The target is the small subunit of phosphomevalonate dehydratase.

Target sequence: MHLSGRQISRGVGSGKALVLDSDLSFLGGVDPESGRIKDRGTGAYNRTVRNKVLVFPGGKGSTVGSYVIYGLQANGKAPAAIVNRQTETIVATGAILAKIPLVDEVDIGVIKTGDRVTVDGDKGEVIVHKARGD

Starting binder sequence: NKKKSKEKELDPEYQKEMDEMADEFAIPASKDPELLEEVKLNAEITKDDKRIGRTLNKAIKKAEELVKKKRKKNQ

Here is the predicted structure of the unmutated complex.
């Protein structure tokens, strides 16, 4: 499955999707040391973001959230890529500084937690690898 | 519906927070030429989003100022 979106942060990243049910505030919603989600409204409480393709509608909260994203990378806990319905400047800037690929303006409703996803931030494309045709 | 993040970005407090974020991220970019170049490349890619592009350009400008100050002694 091939989805088109808007380039936000360069690079190519792949991993299993972790799809959140709500907007995410990185400040307070993700522990930068453990890489675990702490916001129960996301449906993914205590799941690690590390090496996942993190999929959520958009960012919210304070600009300190960009620093949390950068800190995830410094702690070795960063997601492999981010996909948003519509990103915020906070998430975009943090992803760029942490060198995390990001594509937004994607119909995230077709992505399920556990799908293998490739995010191509150099082309603004998201490829969902479904176990079909096997 | 998709009534937008654009309304948030007219908020003066949001702009102030974006400027502060740009200042904070200029520091690592001023110390790492590869990171500064990466930020510049992404600023060009996102220039059509004036809010993301504005923030990245401010960070670039501040980082370049910090590099210049390091070269000048006894100003």
């Amino acid at each position: 499955m091939h989805l088109s979106g808007r380039q936000i942060s360069r690079g190519v990243g792949s991993g299993k999707a972790l799809v959140l049910d709500s907007d995410l505030s990185f400040l307070g919603g993700v522990d930068p040391e453990s890489g675990r989600i702490k916001d129960r409204g996301t449906g993914a409480y205590n799941r690690t973001v590390r090496n996942k393709v993190l999929v959520f509608p958009g960012g919210k909260g304070s600009t300190v959230g960009s620093y949390v994203i950068y800190g995830l990378q410094a702690n070795g806990k960063a997601p492999a890529a981010i996909v948003n319905r519509q990103t915020e400047t906070i998430v975009a800037t943090g992803a760029i500084l942490a060198k995390i690929p990001l594509v937004d303006e994607v119909d995230i409703g077709v992505i399920k937690t556990g799908d293998r996803v490739t995010v191509d931030g150099d082309k603004g494309e998201v490829i969902v690898h479904k176990a079909r045709g096997d | 519906n998709k009534k937008k993040s654009k309304e948030k970005e007219l908020d003066p407090e949001y702009q102030k927070e974006m400027d502060e974020m740009a200042d904070e991220f200029a520091i690592p970019a001023s110390k790492d030429p590869e990171l500064l170049e990466e930020v510049k490349l992404n600023a060009e890619i996102t220039k059509d989003d004036k809010r993301i592009g504005r923030t990245l350009n401010k960070a670039i400008k501040k980082a370049e100022e910090l590099v210049k100050k390091k070269r000048k002694k006894n100003q």

Every structure and change in binding described here is predicted, not measured.

Q: Glu17, in the binder's first helix, only grazes target Thr63. Does Glu17 to Asp improve predicted binding, or is it a liability?

A: Neither; it's about neutral, and the parent sequence, the best design so far, stays. Asp17 also grazes Thr63, so shortening this acidic side chain probably costs little.

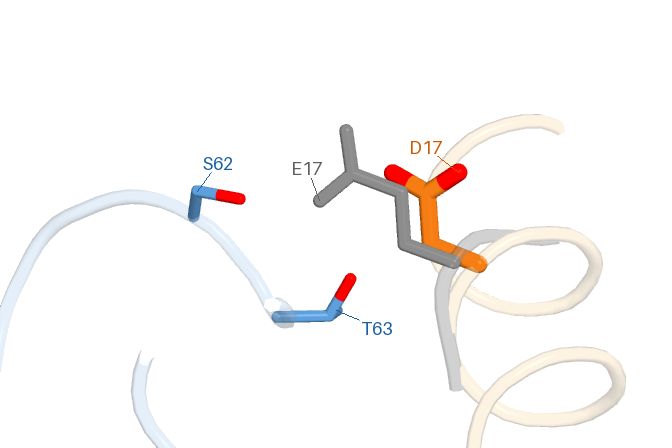
Glu17 to Asp near target Ser62 and Thr63, with the old side chain gray, the new one orange and target residues blue. The close-ups each come from a single predicted structure, whose polar contacts are dashed; only those that persist from model to model count as bonds in the text.

Q: Thr55, in the binder's third helix, rests against target Thr89. Would you keep the Thr55 to Asn variant or drop it?

A: Drop it; predicted binding suffers. The variant cannot be placed reliably on the target. Asparagine lacks threonine's methyl group and may fit less snugly against Thr89.

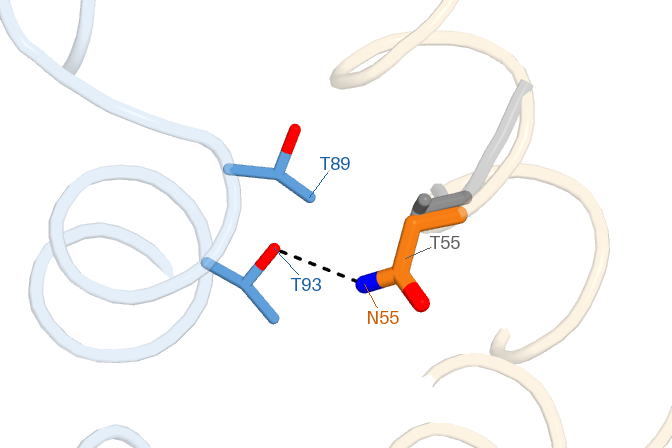
Thr55 to Asn beside target Thr89 and Thr93.

Q: Phe25, in the binder's first helix, contacts target Ser66, Tyr67, Thr93 and Leu97. Does the Phe25 to His variant gain or lose affinity compared with the parent sequence?

A: It loses predicted affinity, and its bound arrangement is uncertain. The smaller, more polar ring may give up packing without being positioned to make compensating hydrogen bonds.

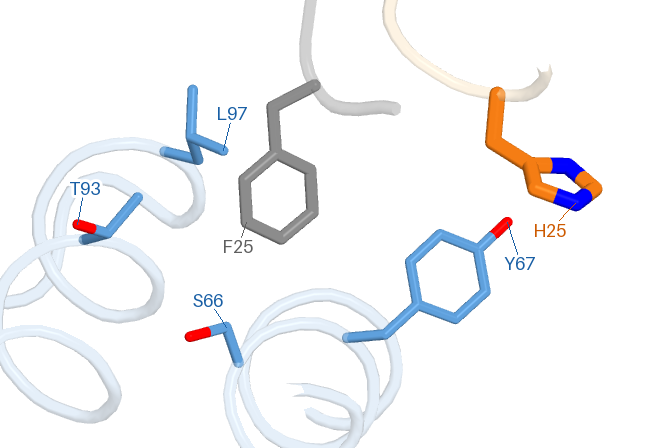
Phe25 to His, overlaid on the parent's pose, with target Ser66, Tyr67, Thr93 and Leu97.

Q: Asp49, in a binder loop, forms a salt bridge with target Arg6. Compare the Asp49 to Gln variant with the parent sequence: which is expected to bind more tightly?

A: The parent, by a wide margin. No dependable complex emerges for the variant, probably because neutral glutamine cannot replace the charge pairing with Arg6.

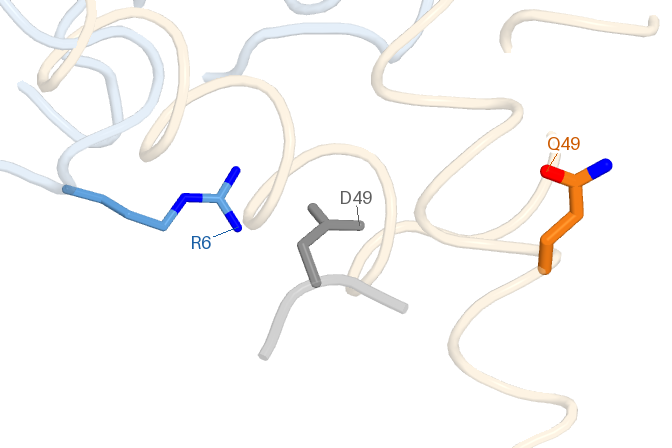
Asp49 to Gln, overlaid on the parent's pose, with target Arg6.

Q: Pro28, in the binder's first helix, makes only glancing contact with target Tyr70. Does Pro28 to Ile improve binding, or is it a liability?

A: It improves predicted binding, and this variant becomes the parent sequence. Ile28 sits against Tyr70, although binder Met18 loses contact with target Thr63. Isoleucine probably offers the aromatic ring more nonpolar surface, and removing proline may also steady the helix.

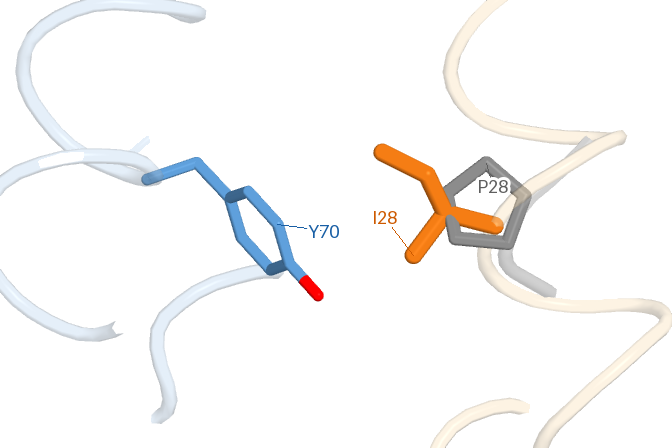
Pro28 to Ile beside target Tyr70.

Q: Met21, in the binder's first helix, touches target Thr63 and Thr93, while binder Asp49 pairs with target Arg6. Would you keep or drop a variant combining Met21 to Pro with Asp49 to Gln?

A: Drop it; predicted binding suffers badly, and the variant has no trustworthy placement. Proline may disrupt the helix, but Asp49 to Gln is already very damaging alone, so proline's share cannot be separated out.

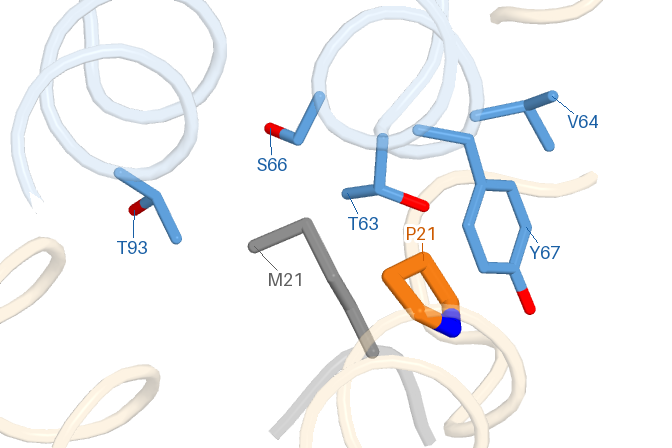
Met21 to Pro among target Thr63, Val64, Ser66, Tyr67 and Thr93.

Q: Binder Phe25 still lies against target Ser66, Tyr67, Thr93 and Leu97. Explain whether the Phe25 to Glu variant gains or loses affinity relative to the parent sequence.

A: It gains predicted affinity and is carried forward. Glu25 hydrogen-bonds to Ser66 and Thr93 while still touching Leu97. Its carboxylate seems well suited to the two hydroxyls, enough to outweigh losing the ring. Nearby, binder Met18 regains target Thr63, binder Thr55 reaches target Thr93, and binder Met21 trades target Thr93 for Ile90.

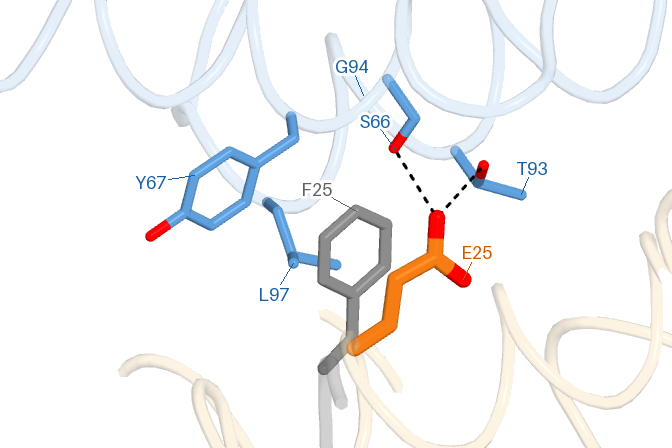
Phe25 to Glu among target Ser66, Tyr67, Thr93 and Leu97.

Q: Lys6, in a loop near the binder's N-terminus, has no lasting target contact. Which is expected to bind more tightly, the Lys6 to Arg variant or the parent sequence?

A: The parent. Arg6 keeps the positive charge and likewise finds no steady partner, so the contacts don't explain the loss.

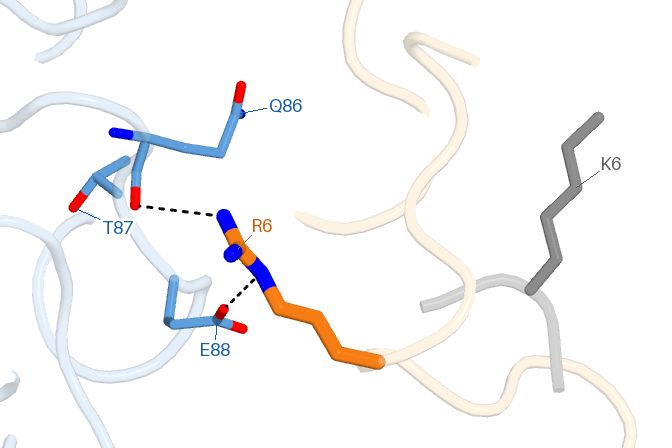
Lys6 to Arg, with the parent overlaid on the variant's pose, near target Gln86, Thr87 and Glu88.

Q: Binder Glu25 hydrogen-bonds to target Ser66 and Thr93 and touches Leu97. Does Glu25 to Lys improve predicted binding, or is it a liability?

A: It's a liability. Lys25 keeps the Ser66 bond and the Leu97 contact, and binder Val39 now also meets Leu97. The bond to Thr93 is gone, however, suggesting that an amine cannot bridge these hydroxyls as the carboxylate does.

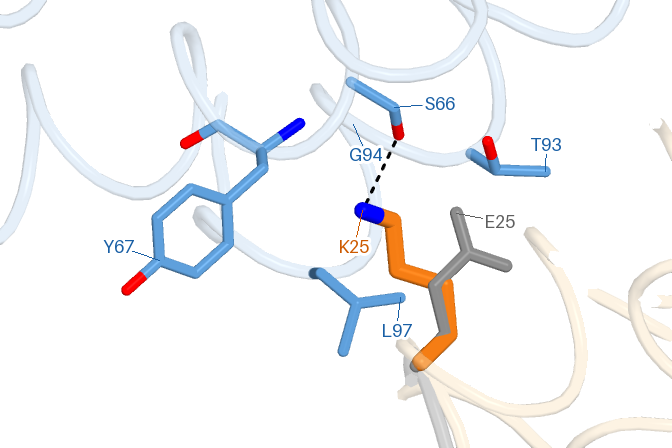
Glu25 to Lys among target Ser66, Tyr67, Thr93 and Leu97.

Q: Leu56, in the binder's third helix, nestles against target Thr93 and Ile96. Would you keep the Leu56 to Pro variant or drop it?

A: Drop it; predicted binding falls sharply. The model settles on no reliable complex. Proline removes much of leucine's nonpolar reach and cannot donate a backbone hydrogen bond, so both packing and helix probably suffer.

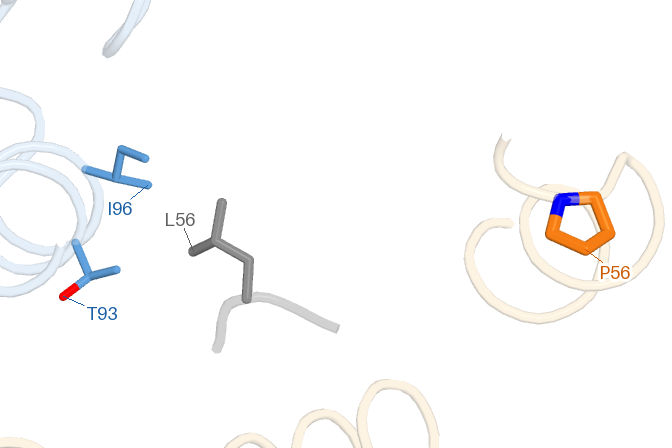
Leu56 to Pro, overlaid on the parent's pose, with target Thr93 and Ile96.

Q: Binder Met21 now contacts target Thr63, Ser66 and Ile90. Explain whether the Met21 to Asn variant gains or loses affinity compared with the parent sequence.

A: It loses a great deal of predicted affinity. Asn21 makes a hydrogen bond to Ser66 but retains none of methionine's packing. A short polar side chain apparently cannot stand in for a long, flexible, nonpolar one here.

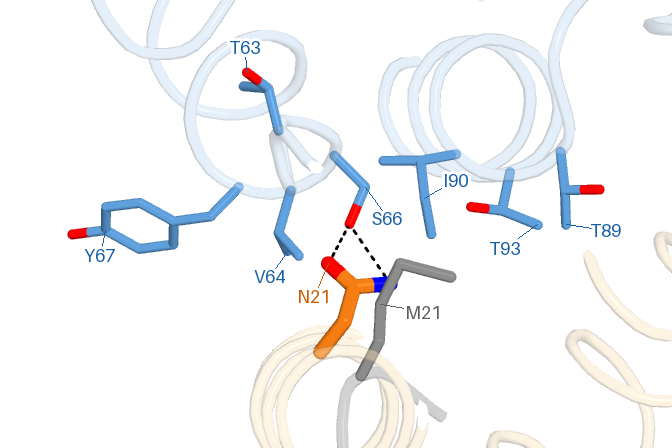
Met21 to Asn amid target residues including Thr63, Ser66 and Ile90.

Q: In the parent sequence, Glu25 bridges target Ser66 and Thr93 beside Leu97. Compare the Glu25 to Ile variant with the parent: which is predicted to bind more tightly?

A: The parent. Ile25 presses against Thr93 and Leu97, but its side chain cannot form hydrogen bonds. Nonpolar contact alone seems to be worth less here than engaging the hydroxyls.

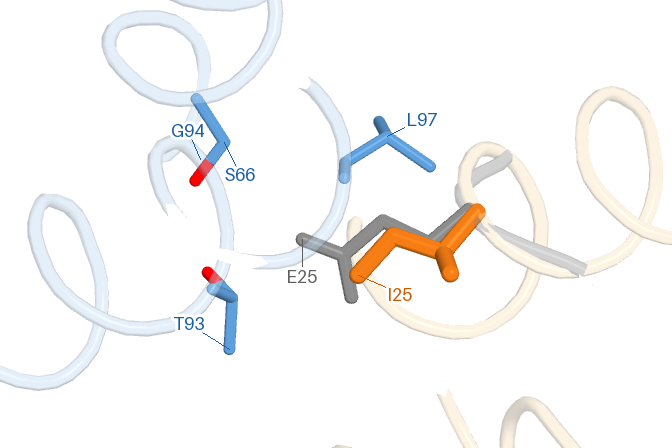
Glu25 to Ile beside target Ser66, Thr93 and Leu97.

Q: Binder Glu25 to Asn puts a shorter, neutral side chain in place of the one bonded to target Ser66 and Thr93. Does this mutation improve binding, or is it a liability?

A: It's a predicted liability. Asn25 touches target Leu97 but makes neither hydrogen bond. Being polar is apparently not enough, and glutamate's reach and charge may both matter.

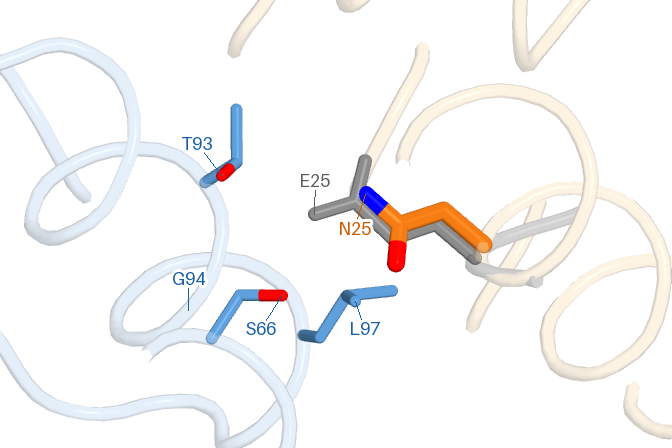
Glu25 to Asn beside target Ser66, Thr93 and Leu97.

Q: Neither Glu24, in the binder's first helix, nor Lys58, in its third, contacts the target consistently. Would you keep or drop the variant with Glu24 to Lys and Lys58 to Arg?

A: Keep it; predicted binding improves, and both mutations join the parent sequence. Lys24 lies against target Tyr67, while Arg58 has no steady partner on the target. Lysine's long, positively charged chain suits an aromatic ring, which may explain the gain, but neither mutation is tested alone.

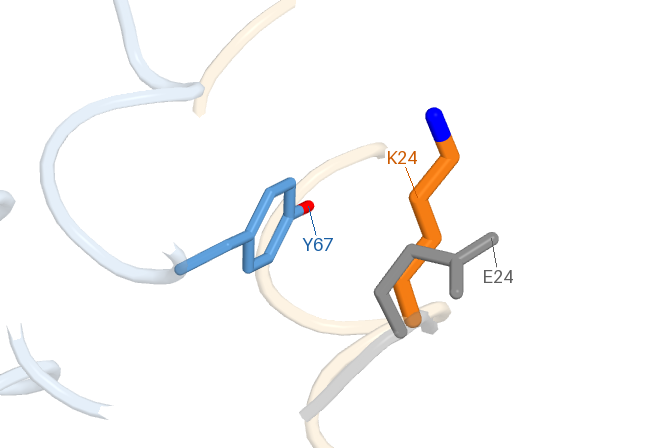
Glu24 to Lys beside target Tyr67.

Q: Binder Lys6 still lacks a stable target contact. Does the Lys6 to Arg variant gain or lose affinity compared with this updated parent sequence?

A: Neither; predicted affinity is roughly conserved, and the parent keeps lysine. Arg6 again holds no lasting contact. Set beside the earlier loss, this suggests that the mutation's effect depends on the surrounding sequence.

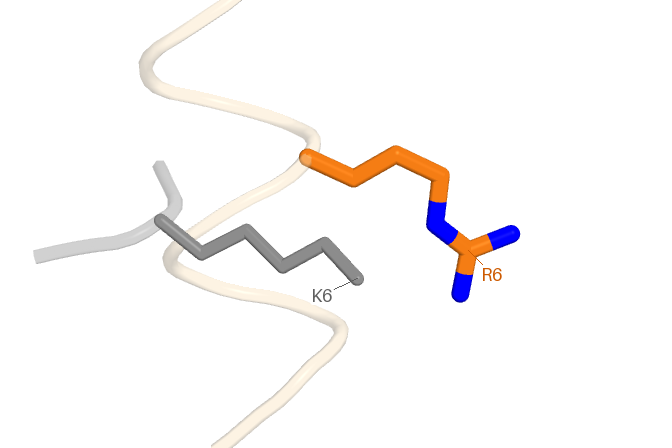
Lys6 to Arg, with the parent overlaid on the variant's pose and no target residue close enough to draw.

Q: Binder Thr55 now touches target Thr89 and Thr93. Compare the Thr55 to Tyr variant with the parent sequence: which is expected to bind more tightly?

A: The parent. Tyr55 keeps both contacts, and binder Tyr14, Met21 and Glu25 newly touch target Thr63, Val64 and Tyr67, respectively. However, target Thr93 loses its hydrogen bond with binder Glu25 and its contact with binder Leu56, and Met21 leaves target Ile90. The bulky ring probably shifts the interface away from more valuable interactions.

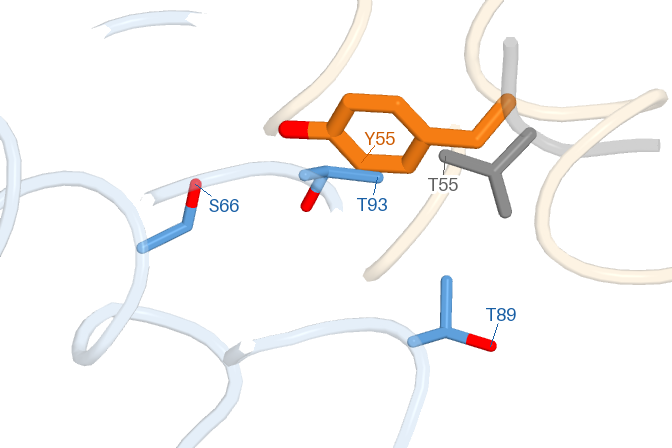
Thr55 to Tyr near target Ser66, Thr89 and Thr93.

Q: Asp11, in the loop before the binder's first helix, has no persistent contact with the target. Does Asp11 to Thr improve binding, or is it a liability?

A: It improves predicted binding and enters the parent sequence. Thr11 makes no steady contact either, but binder Glu7 now hydrogen-bonds to the backbone of target Thr89 and rests against target Glu88, despite their like charges. The benefit is probably indirect, arising from a repositioned loop.

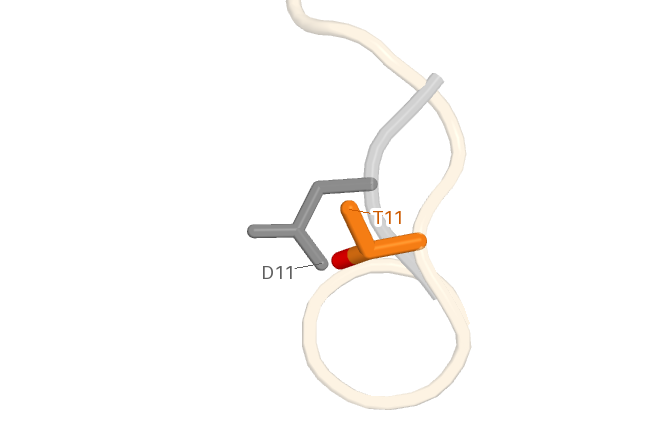
Asp11 to Thr, with no target residue close enough to draw.

Q: Val39, in the binder's second helix, leans on target Ile96. Would you keep the Val39 to Asp variant or drop it?

A: Drop it; predicted binding is far weaker, with no well-defined bound position. Pressing a carboxylate against isoleucine would likely strip away its water without supplying a polar partner.

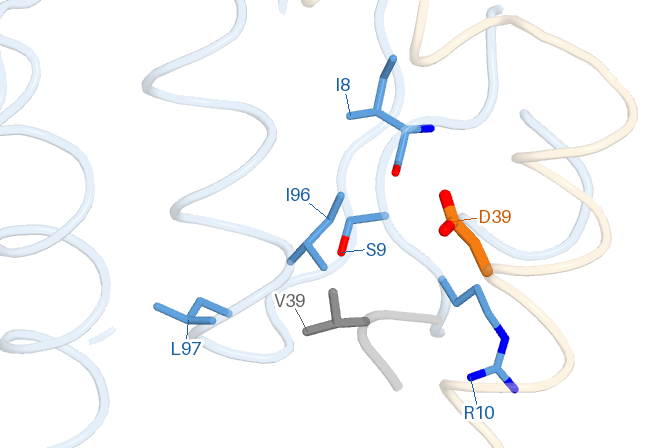
Val39 to Asp, overlaid on the parent's pose, with target Ile8, Ser9, Arg10, Ile96 and Leu97.

Q: Binder Glu17 still just brushes target Thr63. Explain whether the Glu17 to Thr variant gains or loses affinity relative to the parent sequence.

A: Its predicted affinity drops steeply. Thr17 makes fuller contact with Thr63, but binder Met21 loses target Tyr67, changes that hardly explain so large a fall. Since aspartate is tolerated in the starting design, the negative charge may matter, or threonine's branching near the backbone may disturb the helix.

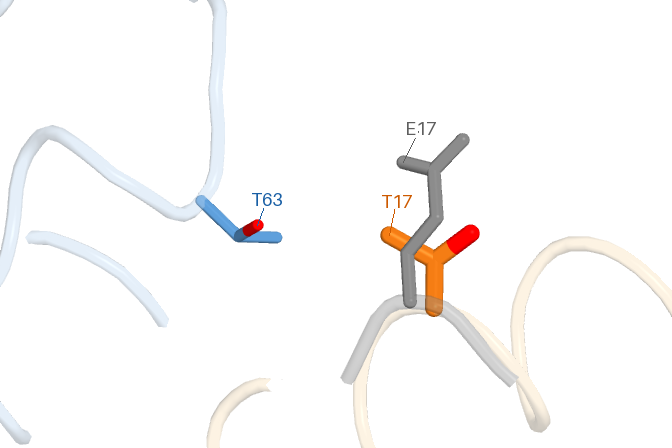
Glu17 to Thr beside target Thr63.

The best design overall carries Asp11 to Thr, Glu24 to Lys, Phe25 to Glu, Pro28 to Ile and Lys58 to Arg. It is predicted to bind far better than the start, and its interface is modelled with confidence.

Final binder sequence: NKKKSKEKELTPEYQKEMDEMADKEAIIASKDPELLEEVKLNAEITKDDKRIGRTLNRAIKKAEELVKKKRKKNQ

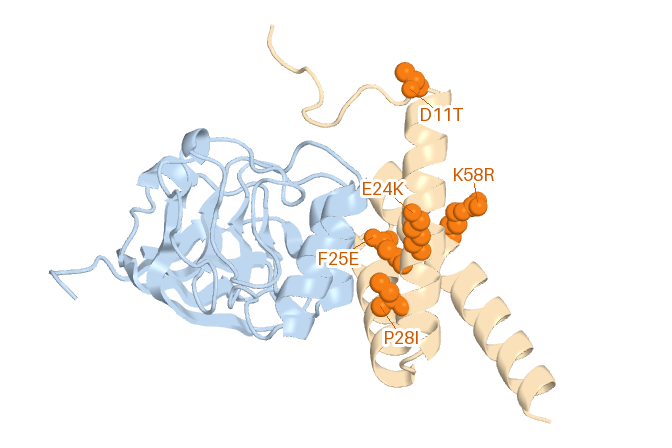
The final complex, with the target pale blue, the binder pale orange and side chains that differ from the start as orange spheres.

The predictions favor a binder that combines nonpolar packing with a few well-placed polar groups. In the first helix, they prefer flexible Met21 against target Thr63 and Ile90, nonpolar Ile28 against target Tyr70, and Glu25 between the hydroxyls of target Ser66 and Thr93. Binder Lys24, favored together with Arg58, adds contact with target Tyr67. Elsewhere on the binder, they favor hydrophobic Val39 and Leu56 at target Ile96, compact Thr55 at target Thr89, acidic Asp49 opposite target Arg6, and threonine at loop position 11. Binder Glu38, Leu41, Asn42 and Ile45 also gather around target Arg10, though no variant tests them.

The predictions argue against proline in the contacting helices, an acid at binder position 39, losing the charge at 49, a short polar residue at 21, asparagine or a bulky ring at 55, and threonine at 17.